# Substitutions in a nanobody against an Endozoicomonas signal peptide protein

Target, a signal peptide protein from Endozoicomonas (possibly one domain of it): MLRKVLLTASILIMPAISFANGYVGQWHTVNEDTKKAESLVTIWEEGDELKGKIERILDPEARDMVCEKCEGDKKNKKLEGLTFIWGMEKEGSQYDDGKILDPTSGKIYSASMKLIEKGEKLEVRGYLGFAMLGRTQVWVKAE

Starting nanobody, numbered sequentially along the chain: DVQLQASGGGSVQAGGSLRLSCVASQNGFGMNTVGWYRQVPGSQRERVALIYNGVPQYAGSVEGRFTISRDNAKNSIYLQMNNLKPEDSAVYYCRAFVDKEYWGQGTQVTVSS

All structures and binding effects described here were computed, not measured.

## 1. G30->N/R95->L/V98->N

In the starting baseline, binder G30 grazed target T34. In CDR3, R95 formed a salt bridge with target D59 and lay against E61, while V98 met target K36. With these substitutions in place, the binder was predicted to bind far worse. No reliable pose emerged. Leucine cannot pair with a carboxylate, so losing the salt bridge plausibly contributed.

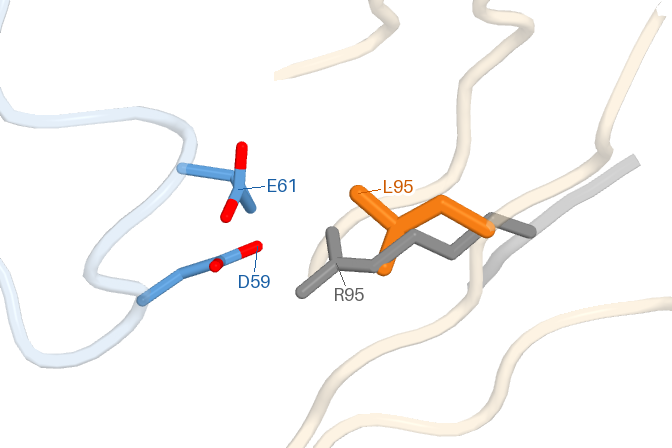
R95->L beside target D59 and E61, with the old side chain gray, the new one orange and target residues blue. The close-ups each come from a single predicted structure, whose polar contacts are dashed; some don't hold up in repeat predictions, and the text doesn't count them.

## 2. G30->A/L50->E/D99->K

Binder L50, in CDR2, rested on target A62 and M65; G30 skimmed target T34, and D99 had no stable partner. The variant was a far weaker predicted hit than the baseline. Its placement was uncertain, but putting a charge against a nonpolar patch was a likely liability.

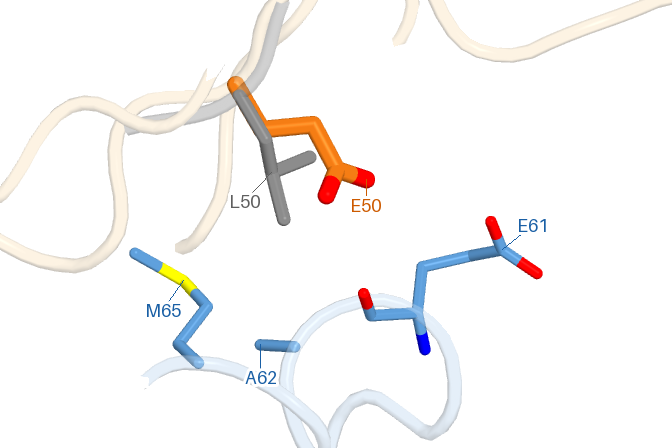
L50->E, laid onto the earlier design's pose, with target E61, A62 and M65.

## 3. G30->P/N32->S/Y52->E

In CDR1, G30 brushed target T34, while N32 hydrogen-bonded to the backbone of target A37 and touched E38. Binder Y52 covered target I57, A62, M65 and L79. This combination was expected to fall far behind the baseline. The model could not dock it convincingly. Replacing a ring with a carboxylate in hydrophobic surroundings may have been costly, although neither CDR1 change could be excluded.

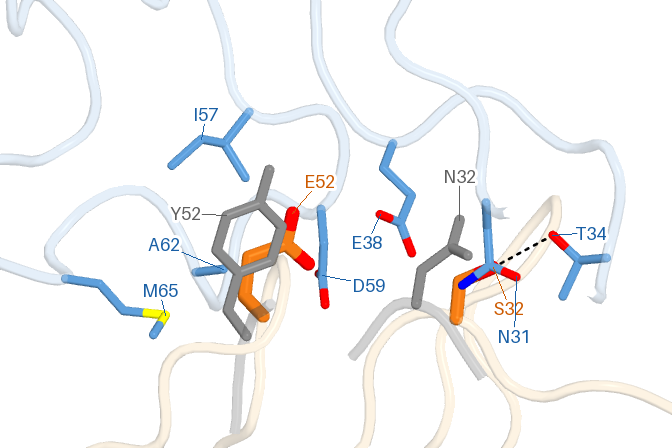
Y52->E/N32->S with target residues including E38, I57, A62 and M65.

## 4. F29->W/L50->K/Q57->Y

Binder F29 lightly touched target D33 and T34, L50 met target A62 and M65, and Q57 also leaned on M65. The modelled variant held the target far less well than the baseline.

W29 remained peripheral, and both K50 and Y57 still touched target M65. K50 exchanged target A62 for a hydrogen bond to the E61 backbone. Elsewhere, binder N32 and N53 lost their bonds to target A37 and T104, and Y52 left target I57, suggesting a wider disturbance.

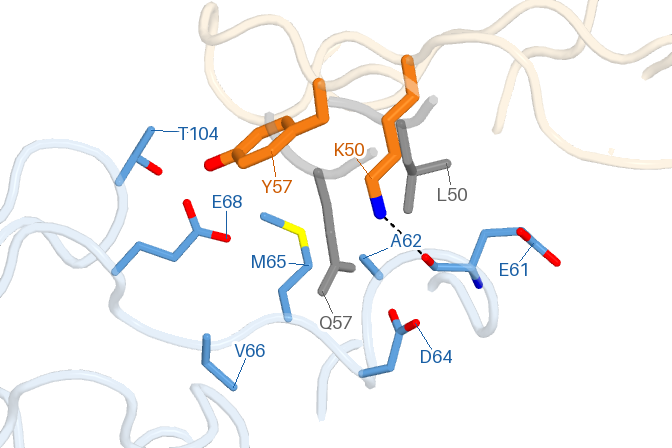
L50->K/Q57->Y with target residues including E61, A62 and M65.

## 5. T33->S/G54->A/F97->L

Binder T33 hydrogen-bonded to target D59, G54 had no steady contact, and F97 lay over target L58 and D59. These substitutions appeared roughly neutral for predicted binding, and the baseline was retained.

S33 kept the bond, consistent with the hydroxyl being the useful group. A54 grazed target T104, while L97 lost target L58. Binder Y52 and Q57 gained bonds to the target backbone at E38 and V66, perhaps offsetting their chain's lost contacts with target L79 and T104.

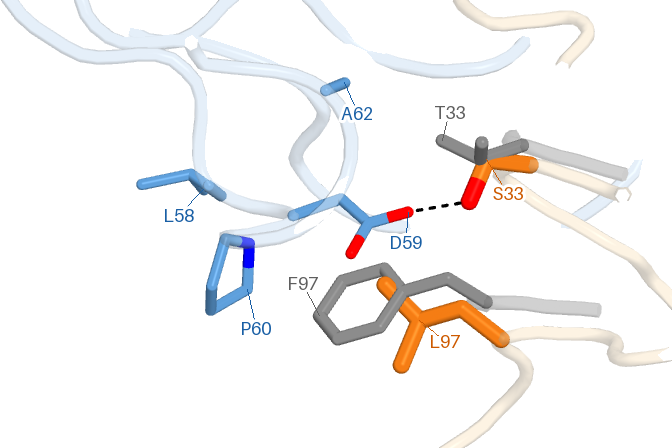
F97->L/T33->S with target L58, D59, P60 and A62.

## 6. G30->P/N32->P/D99->W

Binder G30 sat at the edge of target T34, N32 engaged target A37 and E38, and D99 lacked a consistent partner. So altered, the binder was predicted to bind far worse. No dependable complex was obtained. Proline lacks asparagine's hydrogen-bonding side chain, and the paired prolines may also have distorted CDR1.

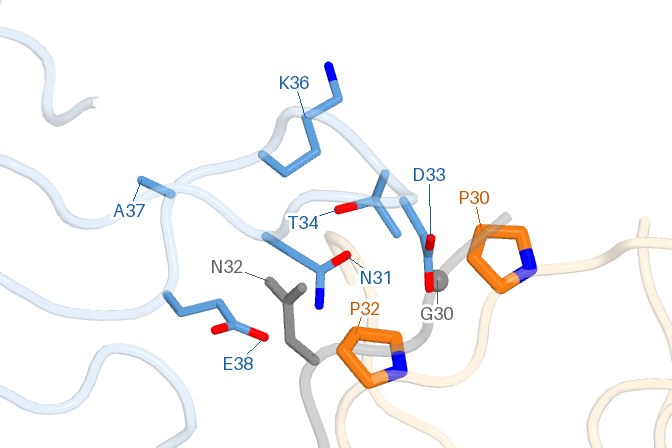
N32->P/G30->P with target residues including T34, A37 and E38.

## 7. Y52->W

Binder Y52 occupied the patch formed by target I57, A62, M65 and L79. The tryptophan variant was a far stronger predicted hit and became the baseline.

W52 kept those contacts and extended to target E38 and S39. Its larger indole ring probably filled the site more completely and buried more surface. Made alone, this substitution could be credited with the gain.

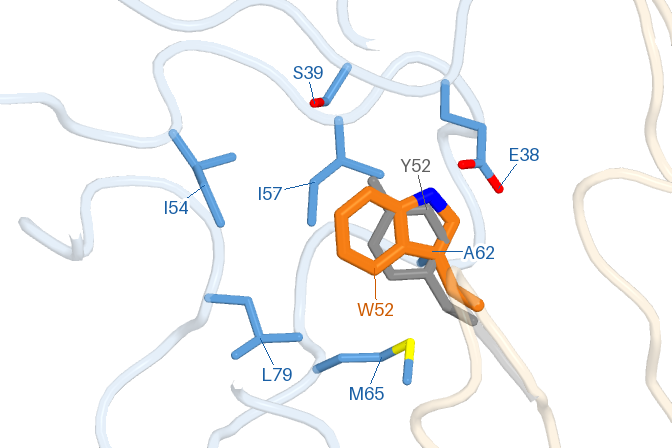
Y52->W with target residues including E38, S39, I57, A62, M65 and L79.

## 8. N32->L/Q57->K/F97->H

In the new baseline, binder N32 hydrogen-bonded to target T34 and the A37 backbone. Q57 touched target M65 and bonded to the V66 backbone, and F97 spanned target L58, D59 and P60. The variant was expected to finish far behind the baseline.

L32 and K57 kept some packing but lost those bonds, and H97 reached only target D59. Binder L50 also left target M65, and W52 left target E38 and S39. Losses across all the CDR loops probably added up.

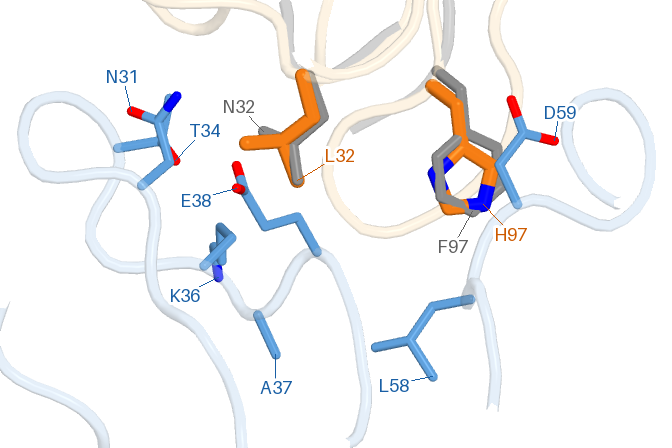
N32->L/F97->H with target residues including T34, A37, L58 and D59.

## 9. L50->R/F97->Y/D99->F

Binder L50 contacted target A62 and M65, F97 covered target L58 through P60, and D99 just reached target K36. In the prediction, the variant adhered far less well than the baseline. Its pose was unresolved. Another charged residue at position 50 was a plausible cause, though not an isolated one.

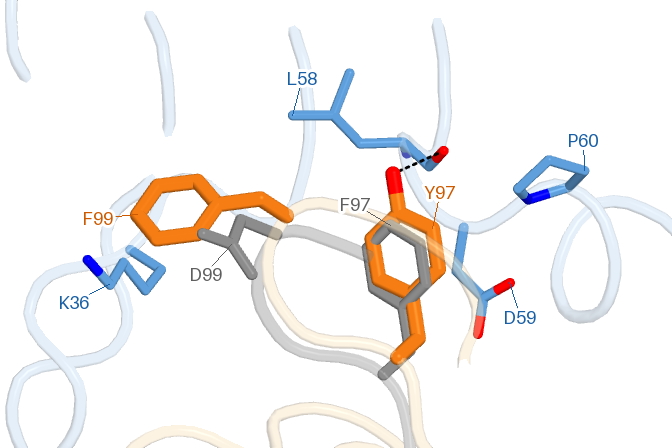
F97->Y/D99->F with target K36, L58, D59 and P60.

## 10. M31->F/N53->S/F97->Y

Binder M31 skimmed target N31 and T34, N53 skimmed target E38 and T104, and F97 rested along target L58 through P60. Together, the substitutions appeared to boost predicted binding and were carried forward.

F31 stayed marginal, but S53 hydrogen-bonded to target E38. Y97 preserved the ring's packing and added a bond to the target L58 backbone. Binder D99 also gained a salt bridge with target K36, and Q57 reached target E68. The added polar pairings probably helped, implying that tyrosine was not the main problem in round 9.

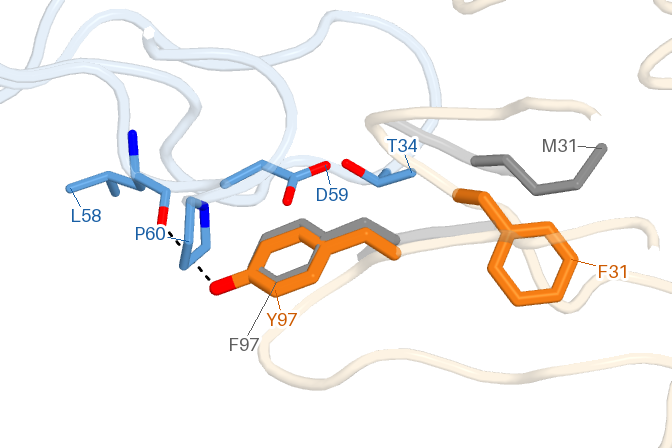
F97->Y/M31->F with target T34, L58, D59 and P60.

## 11. G30->I/V98->L/K100->R

Binder G30 lay marginally against target T34, V98 touched target K36, and K100 had no regular contact. With these changes, the binder was predicted to bind about equally well, leaving the baseline unchanged.

I30 settled against target D33 and T34, L98 added target T34, and R100 remained unengaged. Loss of the salt bridge between binder D99 and target K36 may have cancelled the extra packing. Position 30 apparently did not require glycine.

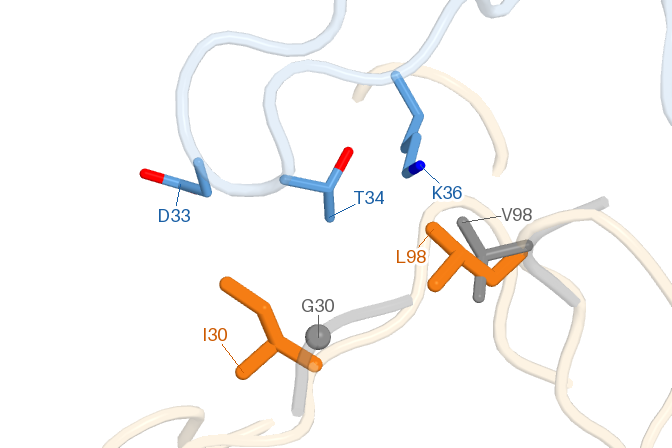
V98->L/G30->I with target D33, T34 and K36.

## 12. G54->D/P56->Y/R95->Q

Binder G54 and P56 brushed target T104 and M65, respectively, while R95 paired with target D59 and lay against E61. The variant was a weaker predicted hit than the baseline.

The D54 backbone bonded to target T104, Y56 found no steady partner, and Q95 only grazed target D59 and E61. Binder E101 now sat near those same acids. Removing the positive charge probably both cost a salt bridge and left repulsion uncompensated.

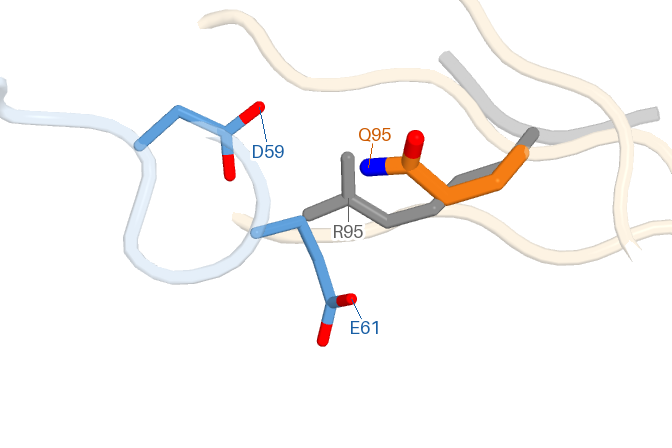
R95->Q with target D59 and E61.

## 13. L50->W/W52->M/G54->T

Binder L50 and W52 shared target A62 and M65, with W52 also reaching target E38, S39, I57 and L79; G54 skimmed target T104. This variant was expected to trail the baseline by a wide margin.

W50 and M52 retained only target M65, and T54 grazed target R135. The bond from binder S53 to target E38 disappeared. A large ring at position 50 apparently could not replace one at 52.

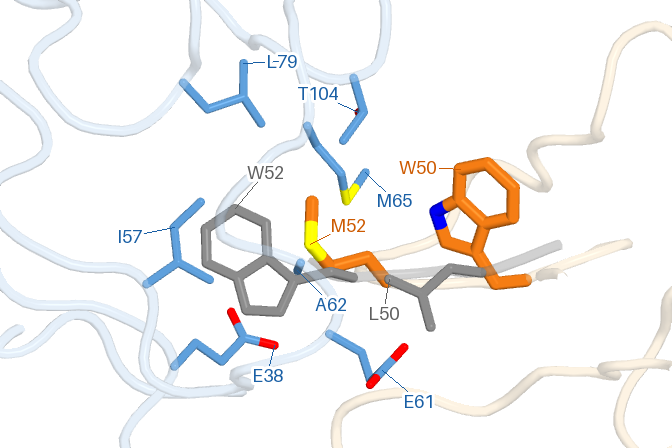
W52->M/L50->W with target residues including I57, A62, M65 and L79.

## 14. V98->L

Binder V98 lay against target K36. The modelled leucine variant held the target about as well as the baseline and was not adopted. L98 again added target T34, while binder Q57 lost target E68. Slightly more bulk at this polar edge seemed to offer little.

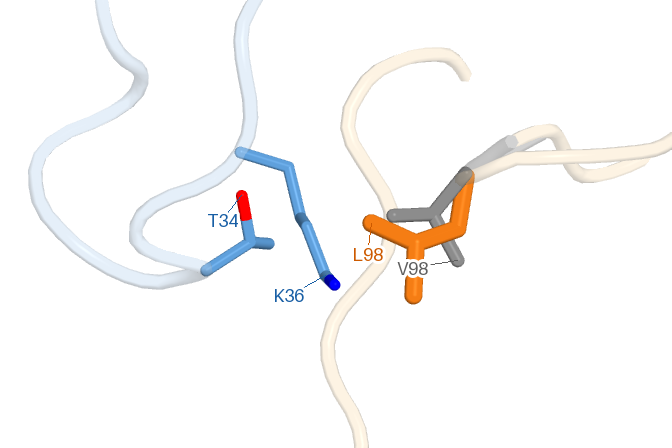
V98->L with target T34 and K36.

## 15. P56->I/Q57->N/K100->R

Binder P56 grazed target M65, Q57 touched target M65 and E68 and bonded to the V66 backbone, and K100 lacked a partner. These substitutions appeared to improve predicted binding and were kept.

N57 preserved the backbone bond and M65 contact but left target E68. I56 brushed target M65 and E68, R100 stayed unengaged, and binder V55 gained target L79. CDR2 may have seated more closely, but the contacts did not clearly explain the gain.

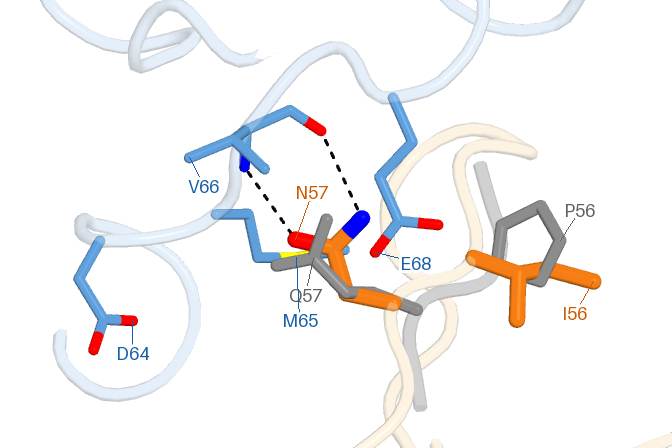
Q57->N/P56->I with target D64, M65, V66 and E68.

## What the predictions favor

The best design carried M31->F/Y52->W/N53->S/P56->I/Q57->N/F97->Y/K100->R and was predicted to bind far better than the start, with a confidently modelled interface.

Final sequence: DVQLQASGGGSVQAGGSLRLSCVASQNGFGFNTVGWYRQVPGSQRERVALIWSGVINYAGSVEGRFTISRDNAKNSIYLQMNNLKPEDSAVYYCRAYVDREYWGQGTQVTVSS

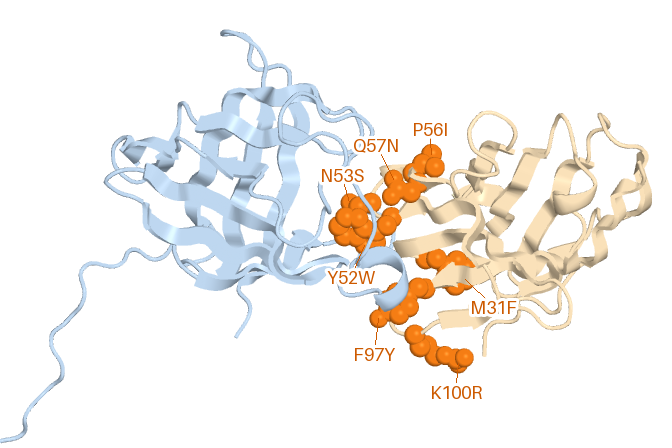
The final complex, with the target pale blue, the binder pale orange and side chains differing from the start as orange spheres.

The predictions favored hydrophobic coverage of target I57, A62, M65 and L79, with tryptophan at binder position 52 flanked by L50 and V55. The target's acidic stretch suited complementary partners: binder R95 and a hydroxyl at position 33 for D59, and framework Y37 and R47, never varied, for E61 and D64.

Around this core, the favored binder offered hydrogen bonds from N32 to target T34 and A37, S53 to target E38, an amide at 57 to target V66, and Y97 to target L58. Binder D99 paired with target K36.

The predictions argued against charge or a bulky ring at binder position 50, a nonaromatic residue at 52, replacing N32, and neutralizing R95, although each was tried only alongside other substitutions. Extra aliphatic bulk at positions 30 and 98 was tolerated but brought no predicted gain.